The surface this minibinder covered on its target, a spore coat protein from Bacillota, was a helical patch of aromatic and aliphatic side chains bordered by glutamines. Every structure and binding effect here was predicted by computer, and none was measured.

Target sequence: MKGLKTNHFERSVIMALKNTLNLSNLTYQELNSVKEIAGEHLTMSCKFEDYANQVQDPQLKQMFQQASSDAKMTATNLINSL

Starting binder, 78 residues: DSPKEIFEAAVAALSAMSAGGISPKKFRSYAKSLIKTGKEEGMSKEEVLKIIEEASDDEMEEEFLEILLSVLEEIYNN

Predicted structure:
């Protein structure tokens, strides 16, 4: 799976959290990075919902609703892994 | 937000979905609706292509990028 960079940082952070048996193995910077990524996804989720309400095409509305749900789920999963 | 900003956000959403495991068939369906809408709003093929290139940020898998480019040709050459 070479050249796949879109979720590389997120996957690295998630994998580090899954492999951590003790919270003392996470640095302050790693915890802040997870918080920032989750916050960015919540912001994206809100924006996608707003766009879903603005578009007229039913298929695009569904696309933005799906993207909003996906971003919210990603943020929730990141937070729950702490 | 302007129609162009919404279009750019839609391309970014598709890029994120490609990383999240959306089926190619569903991706193509969304891509068709998006690109058709952009053309109907008066966006040129060149404008749409530039937005796709900028939003994919070289991180979209080749399969999904090929689907998006194929749909672009289909819509603008019909």
């Amino acid at each position: 799976m070479k050249g796949l960079k879109t979720n590389h940082f997120e996957r690295s952070v998630i994998m580090a959290l899954k492999n951590t048996l003790n919270l003392s193995n996470l640095t302050y910077q790693e915890l802040n990075s997870v918080k920032e990524i989750a916050g960015e996804h919540l912001t994206m989720s809100c924006k996608f919902e707003d766009y879903a309400n603005q578009v007229q095409d039913p298929q695009l509305k569904q696309m933005f609703q799906q993207a909003s749900s996906d971003a919210k789920m990603t943020a929730t999963n990141l937070i729950n892994s702490l | 937000d302007s129609p162009k900003e919404i279009f750019e956000a839609a391309v970014a959403a598709l890029s994120a979905m490609s990383a999240g495991g959306i089926s190619p068939k569903k991706f193509r369906s969304y891509a068709k609706s998006l690109i058709k809408t952009g053309k109907e709003e008066g966006m040129s093929k060149e404008e749409v292509l530039k937005i796709i290139e900028e939003a994919s940020d070289d991180e979209m898998e080749e399969e999904f990028l090929e689907i998006l480019l194929s749909v672009l040709e289909e819509i603008y050459n019909n």

The binder's first helix laid Ile6, Ala9, Ala10, Ala13, Leu14 and Met17 across a patch that included target Phe48, Tyr51, Phe64 and Met63. Its second helix met target Gln59, Leu60 and Met63. Each variant was made from the best design so far, the current lead, and its mutations were kept only if it became the new lead.

S33L was expected to reduce affinity sharply. In the second helix, leucine lay against target Gln59 and Leu60 just as serine had, but the binder shifted. Its Ser29 lost a hydrogen bond to Gln59, and its Leu34 left Leu60, suggesting too little room for the larger side chain.

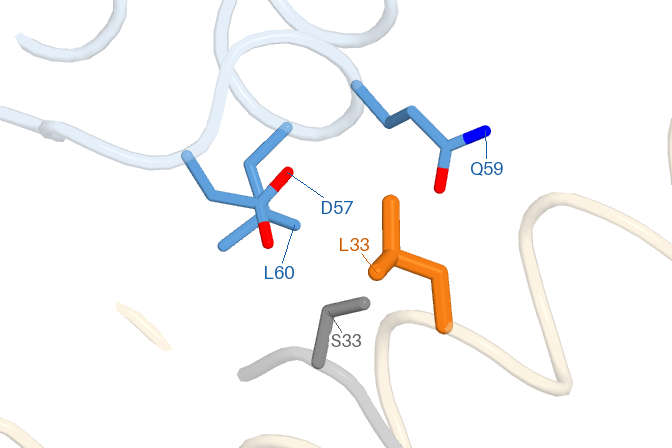
S33L near target Asp57, Gln59 and Leu60, with the old side chain gray, the new one orange and target residues blue. These views use one predicted model apiece and draw its polar contacts as dashes; a bond that most other predictions lack is treated as absent in the text.

A10G brought a predicted gain and became the current lead. Alanine in the first helix had rested on target Phe64, whereas glycine only grazed Met63 and Phe64. Binder Ala9 now reached Phe64, and binder Asp1 switched its hydrogen bond from target Tyr51 to Gln54. Removing the methyl may have let the helix settle more comfortably.

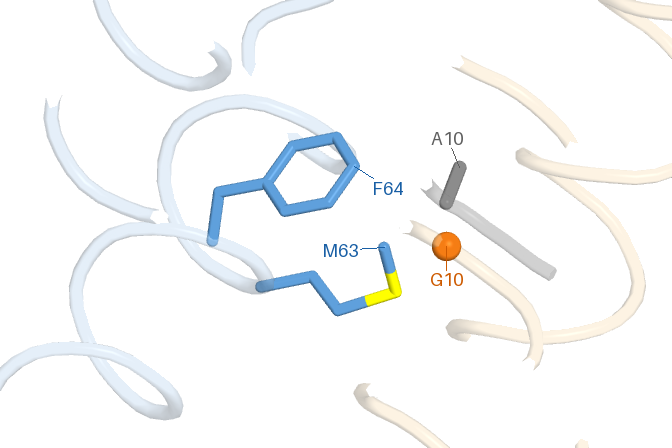
A10G beside target Met63 and Phe64.

Y30Q with L34I was far inferior by the score. In the second helix, Tyr30 had covered target Gln59 and Met63, and binder Leu34 had touched target Leu60. The variant could not be placed reliably on the target, so there were no new contacts to interpret.

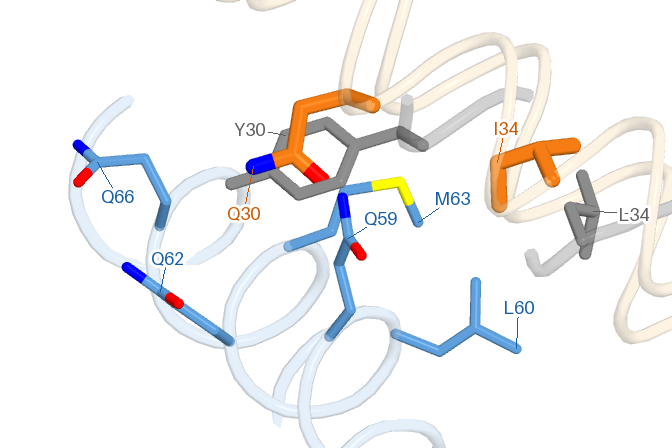
Y30Q and L34I with target Gln59, Leu60, Gln62, Met63 and Gln66.

E5M with E59Q left predicted binding essentially unchanged. Binder position 5 stayed at the fringe, near target Tyr51, while loop position 59 traded target His8 for Arg11. Neither negative charge seemed essential.

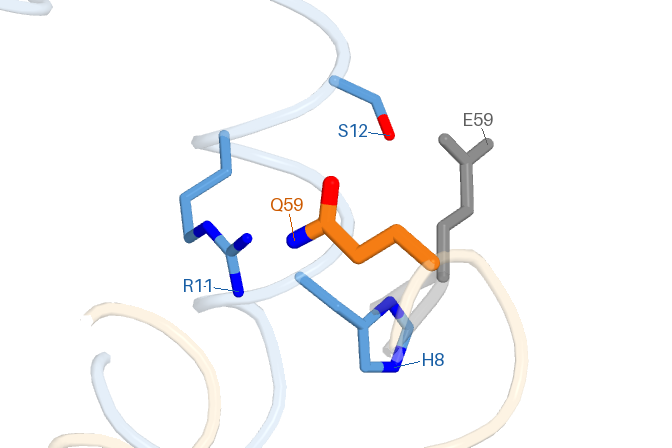
E59Q near target His8, Arg11 and Ser12, with the old binder overlaid on the new pose.

A9I with L34A gave a large predicted loss. Isoleucine added target Met1 and Phe48 to alanine's contacts with Tyr51 and Phe64, but binder Ile6 lost Phe64, and the shortened residue 34 scarcely reached target Leu60. Crowding under the first helix, lost packing under the second, or both could have been responsible.

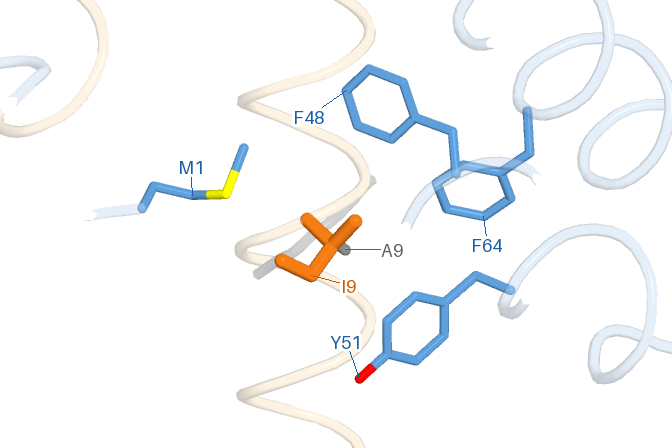
A9I among target Met1, Phe48, Tyr51 and Phe64.

Y30N was about level with the current lead by the score. Asparagine kept the contact with target Met63 and replaced tyrosine's packing against Gln59 with a hydrogen bond, which perhaps compensated for the missing ring.

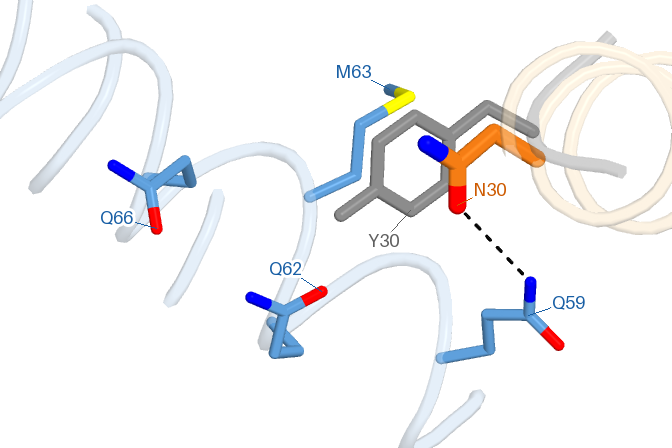
Y30N facing target Gln59, Gln62, Met63 and Gln66.

L14Y with S29Y was expected to hurt badly. Binder position 14 still met target Met63, and position 29 kept its hydrogen bond to target Gln59 while adding packing there. These contacts did not explain the loss.

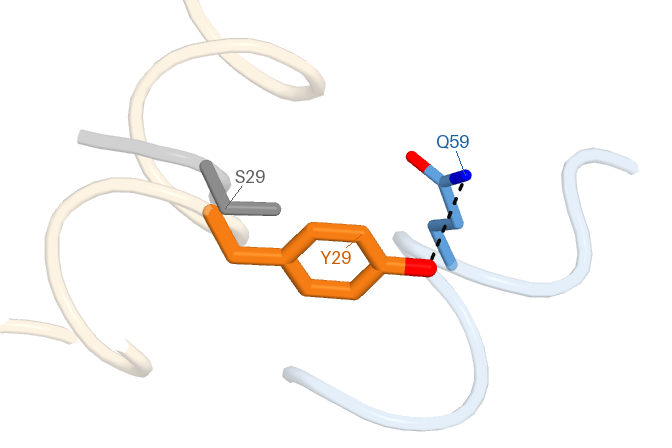
S29Y next to target Gln59.

E8K with E54D made no appreciable difference to predicted binding. Binder position 8 gave up a faint contact with target Met1, and position 54, in the third helix, picked up an equally faint one with target Lys5. Both lay outside the main interface.

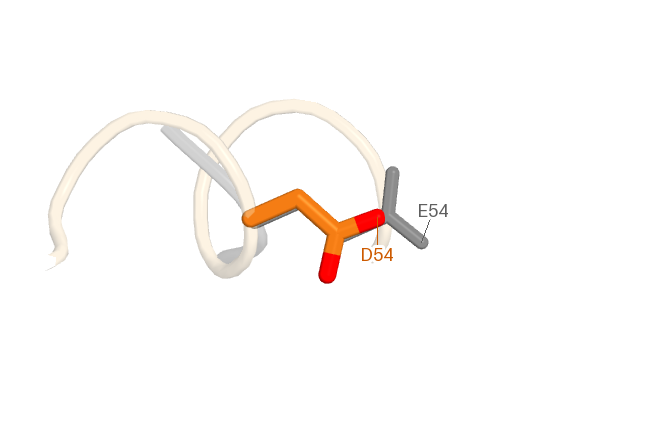
E54D, with no target residue close enough to draw.

Y30Q with D58W was expected neither to help nor to hurt. Glutamine kept target Met63 but not Gln59, and tryptophan reached target Leu4 and Lys5 from a previously unengaged third-helix site. The binder shifted and its Ser33 left target Leu60, so gains and losses may have cancelled.

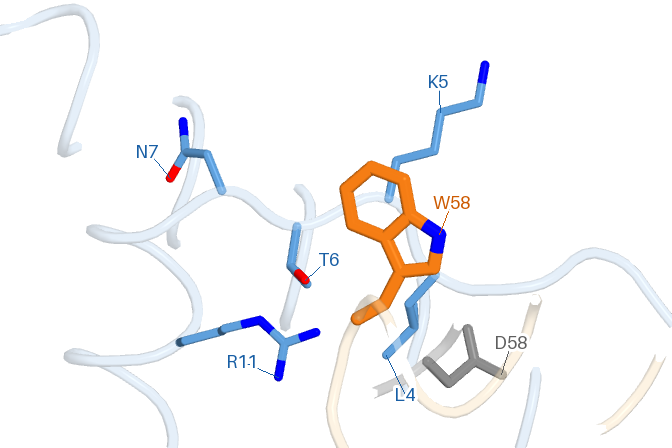
D58W near target Leu4, Lys5, Thr6, Asn7 and Arg11.

With D1P and E59L, predicted affinity stayed about the same. Proline lay against target Tyr51 and Gln54 without aspartate's hydrogen bond, and loop position 59 moved from target His8 to Arg11 and Ile14. Extra hydrophobic contact at these edges brought no evident benefit.

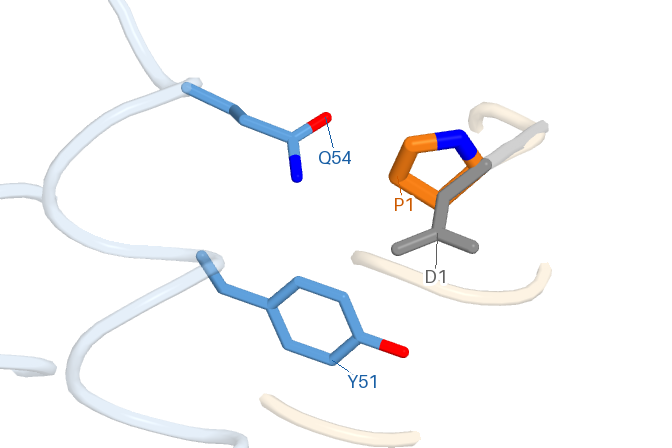
D1P beside target Tyr51 and Gln54.

L34I with E59D reduced predicted binding. Isoleucine still touched target Leu60, while position 59 exchanged target His8 for Arg11. Earlier replacements at 59 had been tolerated, which cast suspicion on L34I, since a beta-branched residue suits a helix less well than leucine. No variant tested it alone, however.

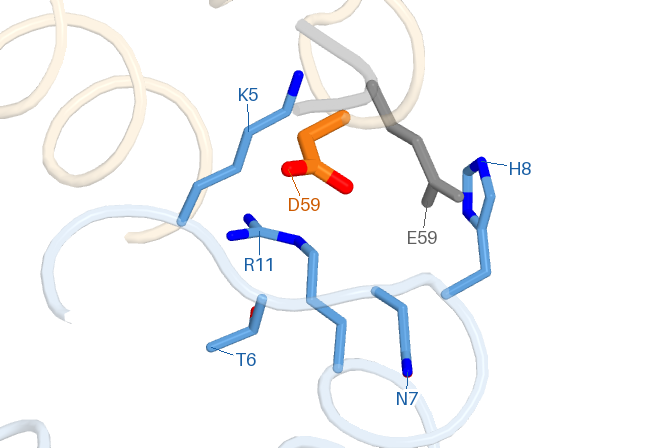
E59D with target Lys5, Thr6, Asn7, His8 and Arg11.

M17L with S29K was expected to enhance affinity, and both joined A10G in the current lead. Leucine kept target Gln66 and Ala67 but released Met63, and lysine lay along target Gln59 in place of serine's hydrogen bond. Binder Lys26 gained a hydrogen bond to Gln66, and binder Tyr30 reached target Gln62. The pair may have fitted this glutamine-rich rim better, though their contributions could not be separated.

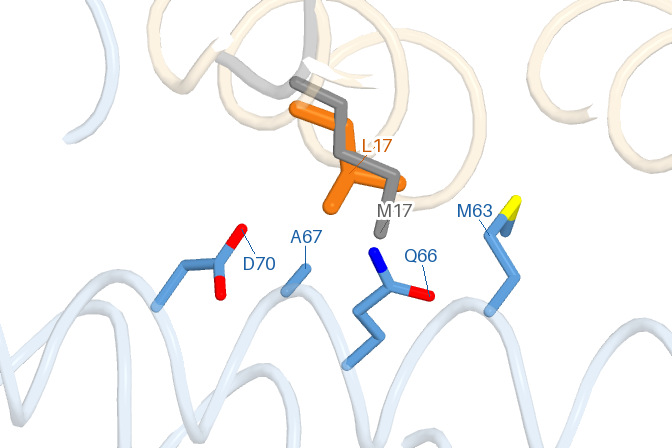
M17L near target Met63, Gln66, Ala67 and Asp70.

G20N with E54I produced no clear predicted change. Asparagine gave the first helix a new contact with target Asp70, but position 54 lost a backbone hydrogen bond that the current lead made to target Lys5. Hydrogen bonds from binder Lys26 and Tyr30 to target Gln66 also disappeared, possibly offsetting the addition.

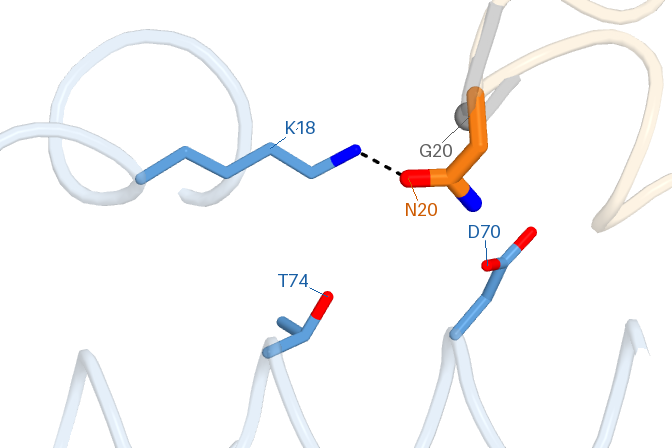
G20N near target Lys18, Asp70 and Thr74.

Y30N with E59K was roughly equivalent by the score. Asparagine again held target Met63 and hydrogen-bonded to Gln59, giving up tyrosine's contacts with Gln62 and Gln66. Lysine lost the loop's hold on target Asn7 and His8, another sign that this site contributed little.

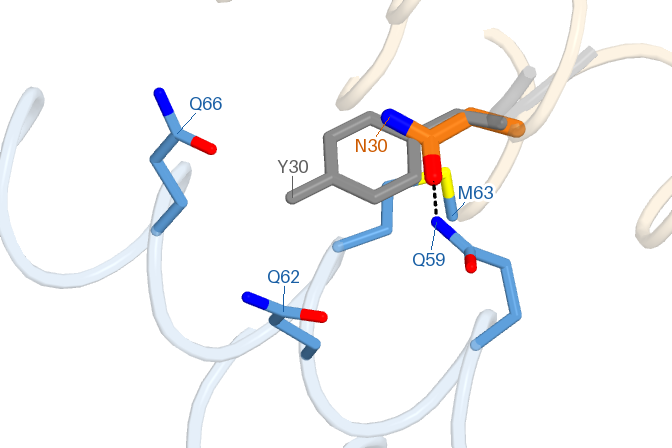
Y30N alongside target Gln59, Gln62, Met63 and Gln66.

A9G with A16Q was superior by the score, and both were carried into the current lead. Binder Ala16 had hardly reached target Phe48, whereas glutamine spanned Phe48, Ala67, Asp70 and Ala71. Glycine eased away from target Tyr51 and Phe64, while binder Ile6 regained target Gln54 and Phe64. Plausibly the helix benefited from less bulk where it ran close and more reach where there was space, but neither mutation was isolated.

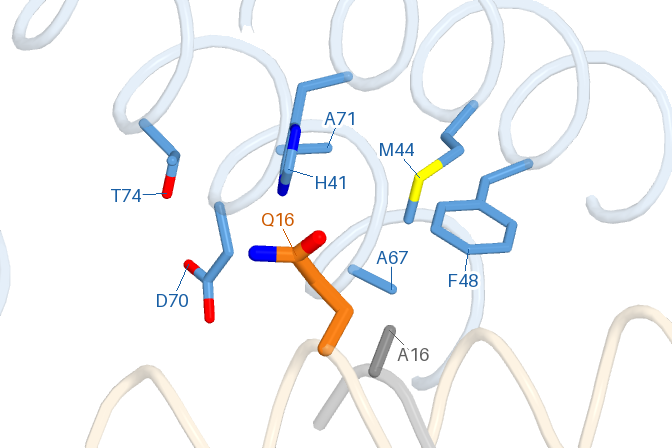
A16Q among target His41, Met44, Phe48, Ala67, Asp70, Ala71 and Thr74.

G10I with Y30L led to a steep predicted loss. Binder Gly10 had skimmed target Met63 and Phe64, and binder Tyr30 had rested on target Gln62 and Met63, but the variant yielded no trustworthy binding geometry. Since even alanine was inferior to glycine at position 10, an obstructing isoleucine seemed the likelier cause.

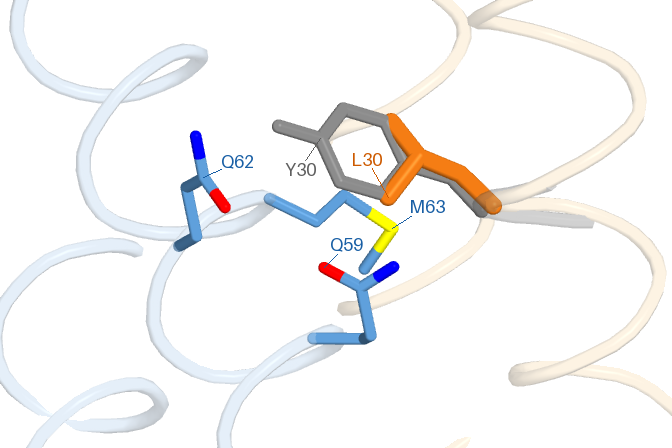
Y30L near target Gln59, Gln62 and Met63, with the variant overlaid on the earlier design's pose.

Q16I left expected affinity much as it was. Isoleucine retained glutamine's partners and added target Met44, while binder Asp1 lost a backbone hydrogen bond to target Gln54. Filling this space appeared to matter more than polarity.

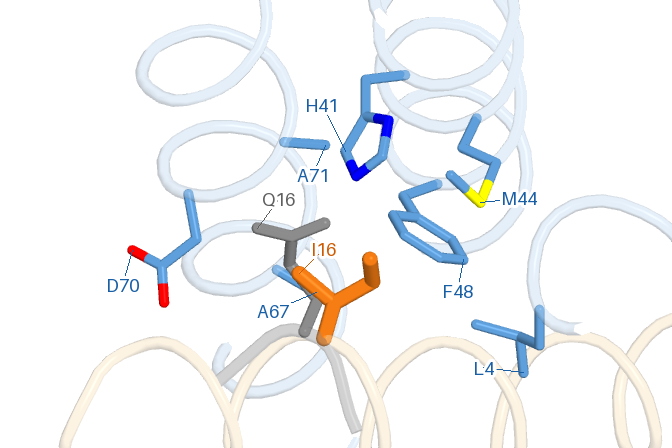
Q16I among target Met44, Phe48, Ala67, Asp70 and Ala71.

L14W with A19Y greatly reduced predicted binding. Tryptophan only brushed target Met63, where leucine had been seated, and tyrosine found no stable partner in place of alanine's slight contact with target Lys18. Both variants with an aromatic residue at binder position 14 fared poorly, suggesting a shape mismatch, although each carried a second mutation.

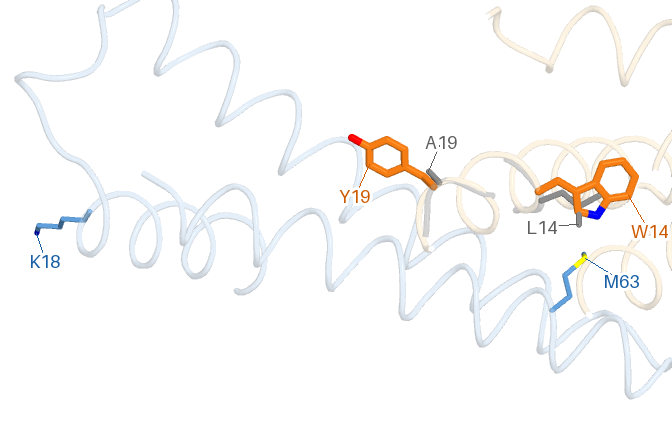
A19Y and L14W with target Lys18 and Met63.

The best design overall combined A9G, A10G, A16Q, M17L and S29K. It was far superior to the start by the score, and its interface was modelled with confidence.

Final binder: DSPKEIFEGGVAALSQLSAGGISPKKFRKYAKSLIKTGKEEGMSKEEVLKIIEEASDDEMEEEFLEILLSVLEEIYNN

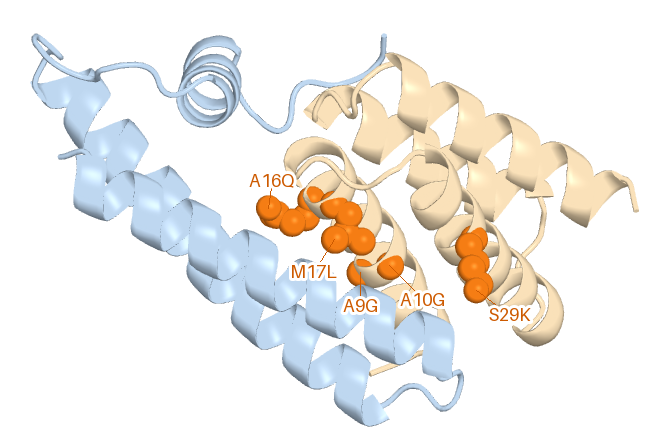
The whole final complex, with the target pale blue, the binder pale orange and side chains that differ from the start as orange spheres.

For this target, the predictions favored a first helix lying close against target Phe48, Tyr51, Met63 and Phe64. On the binder, that meant glycine at 10, small residues at 9, 12 and 13, and aliphatic Ile6 and Leu14 on either side. Farther along, glutamine or isoleucine at 16 bridged target Phe48 and Ala71, while binder Leu17 covered target Gln66 and Ala67. On the second helix, the favored arrangement kept Ser33, Leu34 and Thr37 around target Leu60, with binder Lys29 against target Gln59 and either tyrosine or asparagine at 30 against Met63.

The clearest thing to avoid was leucine at binder position 33. On the weaker evidence of paired mutations, the predictions also disfavored isoleucine at 9 or 10, aromatic residues at 14, and replacing Leu34. Added contacts at the margins, including those with the target's N-terminal segment, brought no predicted gain, so a close fit over the hydrophobic patch appeared to count for more.